# Design review: an antibody Fv against USP19

The target is a segment of human ubiquitin carboxyl-terminal hydrolase 19 (USP19), a deubiquitinating enzyme.

Target sequence: LAFVKNDSYEKGPDSVVVHVYVKEICRDTSRVLFREQDFTLIFQTRDGNFLRLHPGCGPHTTFRWQVKLRNLIEPEQCTFCFTASRIDICLRKRQSQRWGGLE

Starting Fv: VH: QVQLVQSGAEVKKPGASVKVSCKASGYTFDDYYIHWVRQAPGQGLEWMGRINPSGGSTKYAPRLQDRVTMTRDTSTSTVYMELSSLRSEDTAVYYCARDEIVGATEVYYFDYWGQGTTVTVSS VL: DVVMTQSPLSLPVTLGQPASISCKSSQSLVYSDGNTYLNWFQQRPGQSPRRLIYKVSNRDSGVPDRFSGSGSGTDFTLKISRVEAEDVGVYYCMQGTHWPYTFGQGTRLEIK

Predicted structure:
Amino acid sequence: LAFVKNDSYEKGPDSVVVHVYVKEICRDTSRVLFREQDFTLIFQTRDGNFLRLHPGCGPHTTFRWQVKLRNLIEPEQCTFCFTASRIDICLRKRQSQRWGGLE
Amino acid sequence: QVQLVQSGAEVKKPGASVKVSCKASGYTFDDYYIHWVRQAPGQGLEWMGRINPSGGSTKYAPRLQDRVTMTRDTSTSTVYMELSSLRSEDTAVYYCARDEIVGATEVYYFDYWGQGTTVTVSS
Amino acid sequence: DVVMTQSPLSLPVTLGQPASISCKSSQSLVYSDGNTYLNWFQQRPGQSPRRLIYKVSNRDSGVPDRFSGSGSGTDFTLKISRVEAEDVGVYYCMQGTHWPYTFGQGTRLEIK
């Protein structure tokens, strides 16, 4: 079970932005997989604070965080980006409607 | 573990169509694009297009877009490539290959390939 | 379309000697995420292509460490430090950054 600090907000009628607060992501082994109503963040990290929350884990451990979404997205129009301090995920809504929540 | 198993060789006449299958196993079918790449005898590799098995959306190489159709059957984890109006220059080995689906980004490195399907078009 | 140009197209090599294959692209292969999607494939006679190197320099699982990739931007190289008999085949570079995705012409490696 990954303890992943996150928040999210709706950006206009078409998008949801998700911020995941994990540092020092290994870019070569980390990715986000998008489906029509969920996404899975797969990552490795050297973030000491994150790793202390997961006893027995280290920089070689692959973590997974799957979110089942309130509404449908367009997987091929979703994006992600690794920054120095967090992971930014942008979900493209299939229908331009307010979700009122991520899940 | 990961396997892409393709249908057998085909011999066709000009003007006909061919439908080649690629059955995936050993991984989550919906998490990976399936690409098709062909190789004419003695020639290099040509990317034909890809399908997203999750929703069935496709993207085809411009040279082939009028003649190629890709579909999938999620219940059997199988992708199909159909090429119509066959010509002698379509004689080739046809390969399927997979790639992870990573959002809207279309960057590819084809980590596993099928065994190939020989299609011969002769008059 | 991005043109991928390999040299040499034919590469006879003595067993145990090094080999080097050049691949040049007509455009930068650096994607907006900072990665470079330049890949190398080996096709042994009668076989399907096998990925050797992805993202310039990352060796695939099971690929011998005598294979290495390097380069940046538009200029890339595949090196084999000591050619073995099993290395016979055609080597392709491939760019996965720009639609439509394209391959080099191939370099045929043979033992002389």

The site spans two stretches of the target, R27 to E36 and P75 to F80, which mix charged side chains with hydrophobic strand residues. Binder residues carry the prefix HC (heavy chain) or LC (light chain), and unprefixed residues belong to the target. Numbering is sequential along each chain.

All structures and binding effects here come from computation rather than measurement. Each mutant is built on the best design so far, the incumbent, and compared with it. The first incumbent is the starting Fv, which cannot be placed reliably on the target.

## HC D30T, A104T and T105Y

The predicted verdict on this mutant is an equivalent binder, as poor as the start. It removes a negative charge from CDR-H1 and enlarges two CDR-H3 side chains, but neither design docks convincingly, so there are no contacts to interpret. The starting Fv stays.

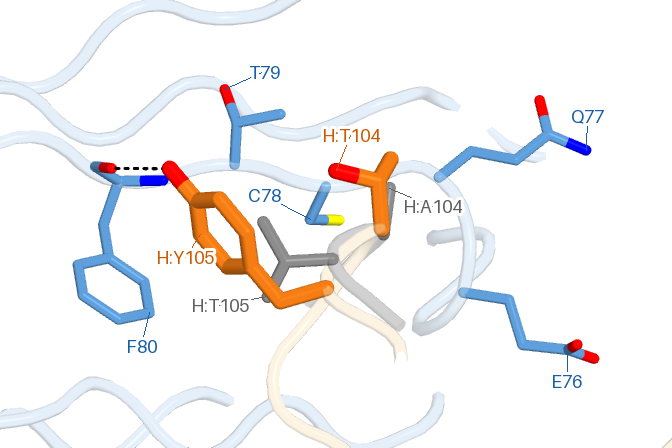
HC A104T and T105Y beside target E76 to F80, with old side chains in gray, new ones in orange and target residues in blue. In every panel, a dashed line is a polar contact in that particular model; the description keeps to bonds found in a majority of the models.

## HC D30T and N52H

This mutant is predicted to bind about as poorly as the incumbent. With histidine in CDR-H2 and threonine in CDR-H1, the placement remains uncertain, and neither mutation is kept.

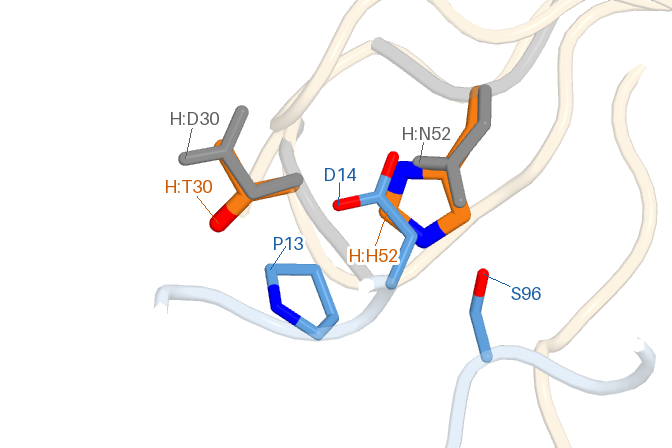
HC N52H and D30T with target P13, D14 and S96, the old binder laid onto the new pose.

## HC N52Y and S57R

With these CDR-H2 mutations in place, the binder is predicted to outbind the incumbent by a wide margin. A defined pose emerges: HC Y52 hydrogen-bonds to E36 and rests against E76, while HC R57 forms a salt bridge with E76. A hydroxyl donor and a positive charge plausibly suit this acidic patch, though neither mutation is tested alone. Both are carried forward.

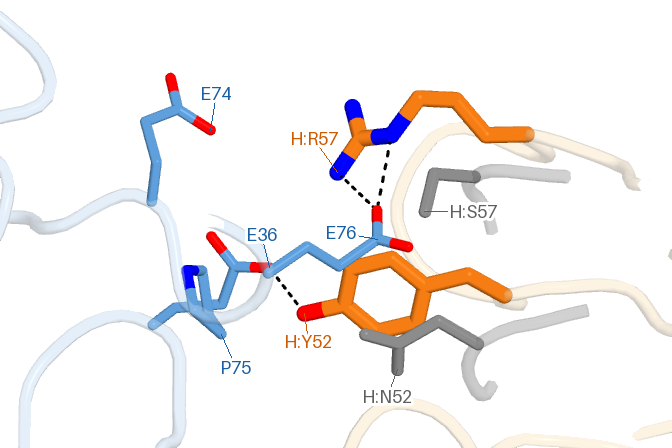
HC N52Y and S57R with target E36, E74, P75 and E76.

## HC R57K and A104N, LC G34E and K55Y

According to the prediction, this mutant binds far worse than the incumbent. Beforehand, HC R57 pairs with E76, and the HC A104 backbone hydrogen-bonds to the backbones of E76 and C78. LC G34 grazes R27, while LC K55 bonds to the R27 backbone and lies against D28.

The mutant has no dependable pose. Losing a positive charge beside D28 or crowding the CDR-H3 backbone pairing could be responsible, but the four effects cannot be separated. All are discarded.

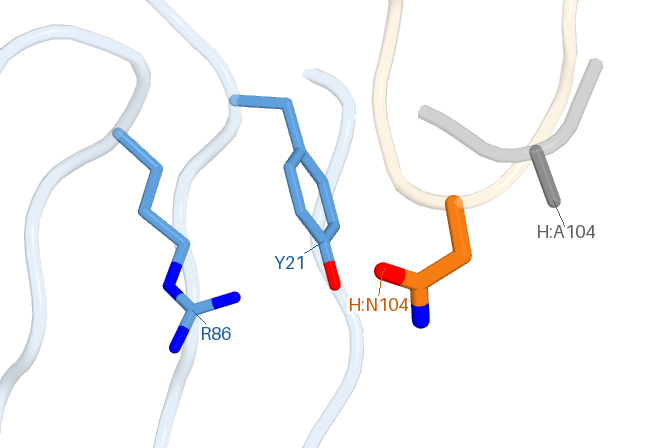
HC A104N with target Y21 and R86, the old binder laid onto the new pose.

## HC D30T, Y52N and R57Y

Predicted affinity for this mutant is at parity with the incumbent. HC N52 gives up the tyrosine's bond to E36 and bonds to E76 instead. HC Y57 only brushes E76, where arginine makes a salt bridge, and HC Y33 loses its hydrogen bond to E76. HC position 30 makes no lasting contact either way. The salt bridge therefore seems dispensable, perhaps because the asparagine compensates. The incumbent stays.

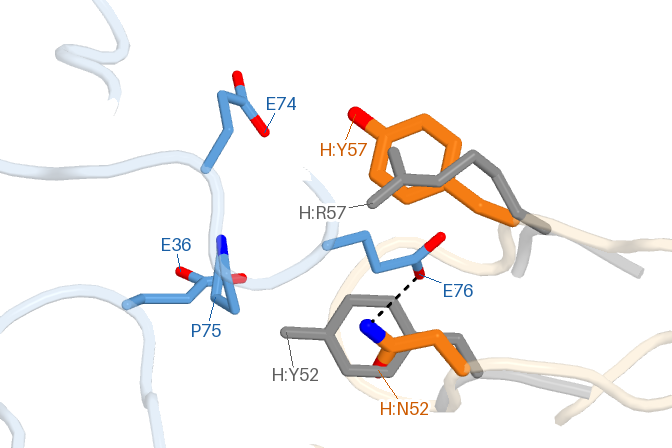
HC Y52N and R57Y with target E36, E74, P75 and E76.

## HC D30T

The computed verdict on this single mutation is an equivalent binder. The aspartate has no stable partner and the threonine only skims E36, so the position appears peripheral. The mutation is not adopted here.

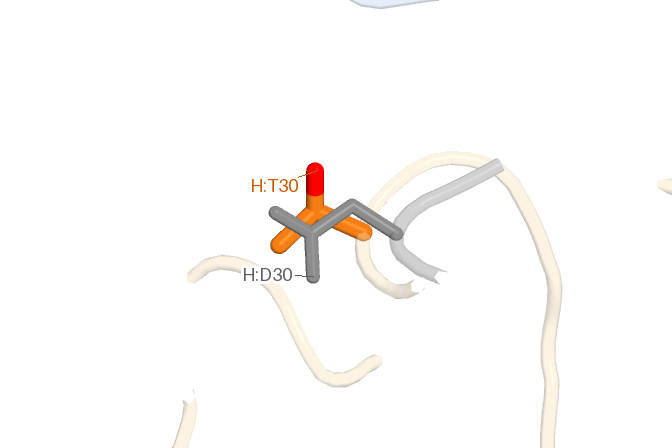
HC D30T, with no target residue close enough to be drawn.

## HC Y33K and LC K55R

This mutant is predicted to bind less tightly than the incumbent. In the incumbent, HC Y33 lies against E76 and hydrogen-bonds to it, while LC K55 engages the R27 backbone and D28. The mutant cannot be placed with confidence. Lysine near glutamate looks attractive and arginine for lysine looks conservative, so shape may matter beyond charge at one or both positions. Neither mutation is kept.

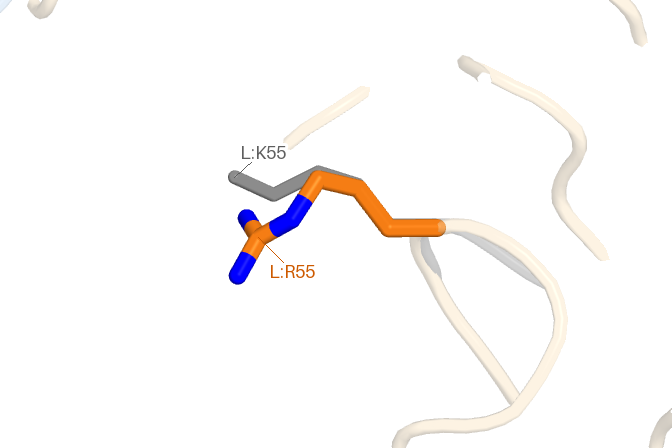
LC K55R, the old binder laid onto the new pose, with no target residue close enough to be drawn.

## HC D30T, Y52N and R57S, LC N58R

With these four mutations, the binder is expected to outbind the incumbent. HC N52 and HC S57 each hydrogen-bond to E76, replacing the tyrosine's bond to E36 and the arginine's salt bridge. LC position 58 shifts its contact from D28 to T29, and LC K55 moves its backbone bond from R27 to D28. HC Y33 loses its bond to E76, HC I101 leaves P75, and HC T30 has no steady partner.

This mutant becomes the incumbent. Because both CDR-H2 mutations are reversions, it differs from the start only by HC D30T and LC N58R. HC D30T alone is neutral in the previous incumbent, so a positive charge near D28 is a plausible contributor, though it is not isolated.

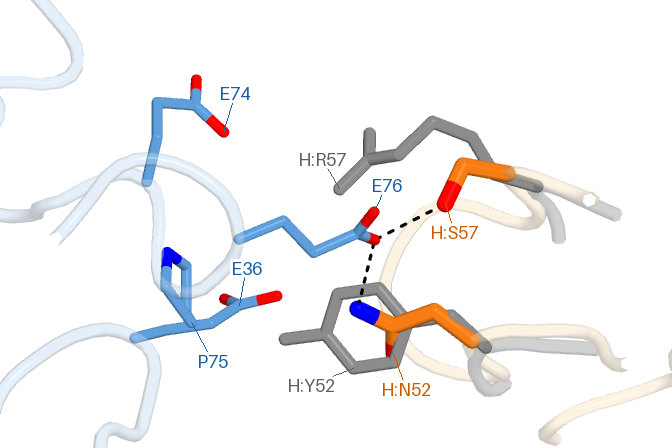
HC Y52N and R57S with target E36, E74, P75 and E76.

## HC K59Y and LC R58N

The prediction has this mutant binding far worse than the incumbent. It removes the arginine that lies against T29 and a lysine with no persistent target contact, and no reliable pose remains. Both mutations take away positive charge, which may matter near the site's acidic residues, but the contacts do not explain so large a drop. The incumbent stands.

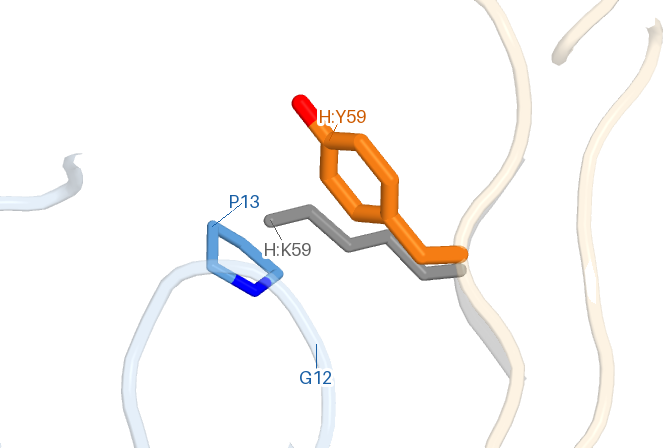
HC K59Y with target G12 and P13, the old binder laid onto the new pose.

## HC V102L and E106P

This CDR-H3 mutant shows a gain in predicted affinity. HC V102 makes only glancing contact with R31 to F34 and with F80, whereas HC L102 settles against R31 and L33. The longer side chain probably reaches the strand's nonpolar surface better.

HC position 106 has no steady contact before or after, although proline might stiffen the loop or help by removing a negative charge. Elsewhere, LC R58 moves from T29 to D28. Both mutations are carried forward.

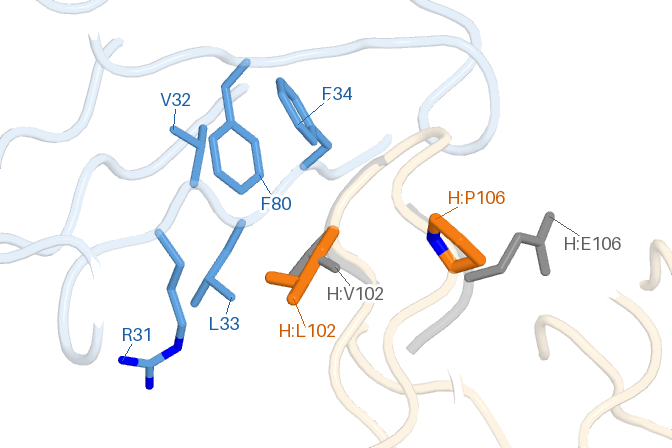
HC V102L and E106P with target R31 to F34 and F80.

## HC N52Y and S57R alongside HC L102 and P106

The predicted verdict on this mutant is an impaired binder. HC N52 and HC S57 give up their hydrogen bonds to E76. In exchange, HC Y52 bonds to E36 and leans on P75 and E76, HC R57 forms a salt bridge with E76, and HC Y33 regains its bond to E76. However, LC R58 no longer lies against D28.

The pair that greatly helps the starting Fv in the predictions is thus rejected here. One possibility is that the bulky residues anchor an unsettled binder but disturb one already seated by other loops.

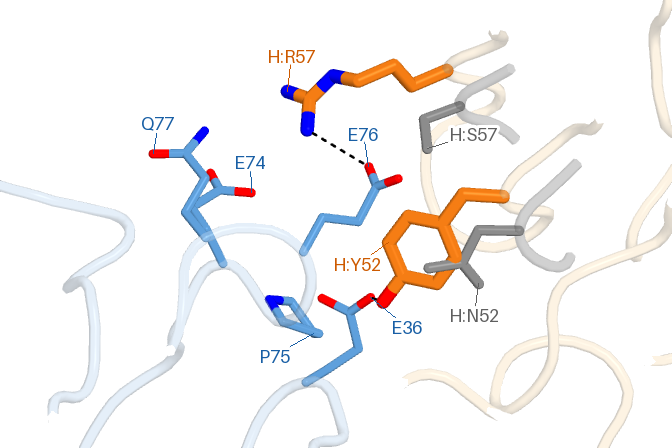
HC N52Y and S57R with target E36 and E74 to Q77.

## HC P106E and LC R58N

This mutant is modelled to bind about as tightly as the incumbent. HC E106 brings a like charge near E76, where proline has no steady contact. LC N58 replaces the salt bridge to D28 with a hydrogen bond, and LC N35 gains a bond to the R27 backbone, which may offset the costs.

With HC L102 present, neither the proline nor the arginine appears essential. That casts some suspicion on HC K59Y in the earlier LC R58N mutant, although the backgrounds differ. The incumbent is retained.

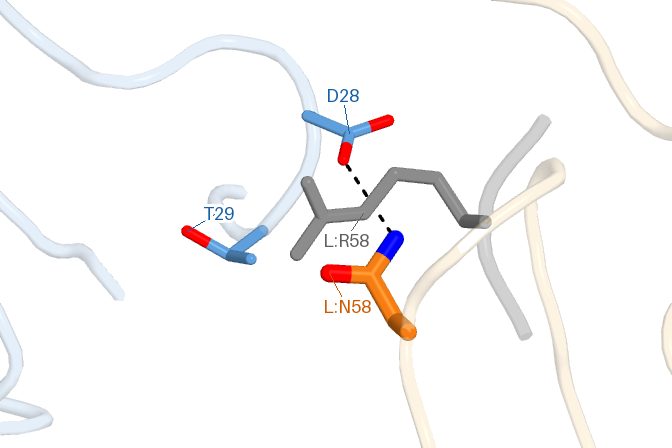
LC R58N with target D28 and T29.

## HC S54R and G103V, LC D33Y

With these mutations in place, the binder is predicted to underperform the incumbent badly. Beforehand, HC S54 hydrogen-bonds to E36, HC G103 lightly contacts F34, P75, E76 and C78, and LC D33 bonds through its backbone to R27. Afterwards there is no trustworthy pose. All three mutations add bulk at the interface, so crowding is a reasonable inference, but no single one can be blamed. None is kept.

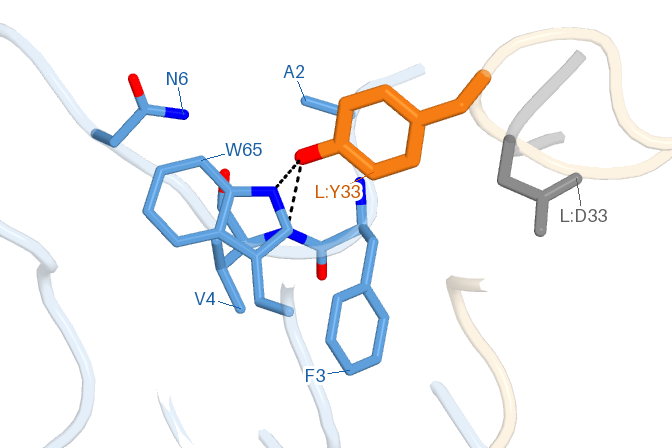
LC D33Y with target A2, F3, V4, N6 and W65, the old binder laid onto the new pose.

## HC L102V and P106E, LC R58Y

According to the prediction, this mutant binds worse than the incumbent. Leucine's firm contact with R31 and L33 gives way to valine's faint touches on V32 to F34 and F80, and HC E106 again sits near E76. LC Y58 loses the salt bridge but hydrogen-bonds to D28 and rests against D28 and T29.

Since HC P106E is tolerated together with LC R58N, the loss of leucine is the likeliest cause, though the tyrosine may contribute. The incumbent stays.

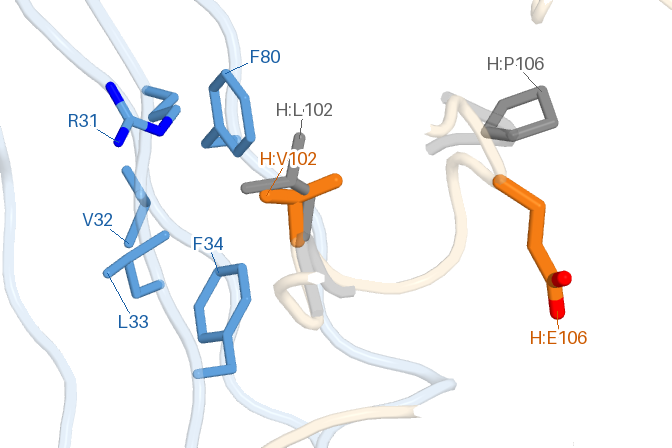
HC L102V and P106E with target R31 to F34 and F80.

## The best design

The best design carries HC D30T, HC V102L, HC E106P and LC N58R. It is predicted to bind far better than the start, with moderate confidence in the modelled interface.

Final Fv: VH: QVQLVQSGAEVKKPGASVKVSCKASGYTFTDYYIHWVRQAPGQGLEWMGRINPSGGSTKYAPRLQDRVTMTRDTSTSTVYMELSSLRSEDTAVYYCARDEILGATPVYYFDYWGQGTTVTVSS VL: DVVMTQSPLSLPVTLGQPASISCKSSQSLVYSDGNTYLNWFQQRPGQSPRRLIYKVSRRDSGVPDRFSGSGSGTDFTLKISRVEAEDVGVYYCMQGTHWPYTFGQGTRLEIK

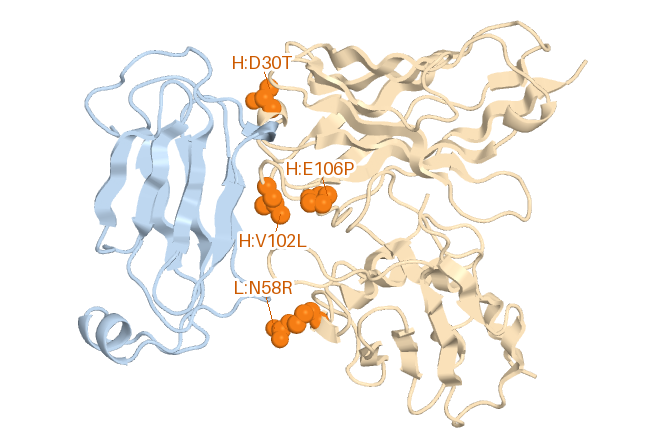
The whole final complex, with the target in pale blue, the binder in pale orange and side chains that differ from the start as orange spheres.

## What USP19 wants from a binder

Along the target's strands, the predictions favor a CDR-H3 that pairs backbone to backbone, HC I101 with F34 and HC A104 with E76 and C78. They also appear to favor leucine over valine at HC 102, against R31 and L33, while acidic HC E100 forms a salt bridge with R31.

At the acidic patch, they favor small hydrogen-bond donors once the other loops are seated: HC N52 and HC S57 for E76, and HC S54 for E36. The ring of HC Y33 and the charge of HC R50 complete the surroundings of E76.

At the R27 and D28 loop, the favored arrangement keeps LC D33 and LC K55, with a partner for D28 at LC 58. Arginine serves there, and asparagine is tolerated alongside HC L102. HC positions 30 and 106 seem less demanding.

The predictions disfavor combinations that add bulk at HC 54, 103 or 104, or that replace HC Y33, HC K59, LC D33, LC G34 or LC K55. Each of these warnings comes from mutations made together, and a mutation's predicted benefit can reverse as the rest of the interface changes.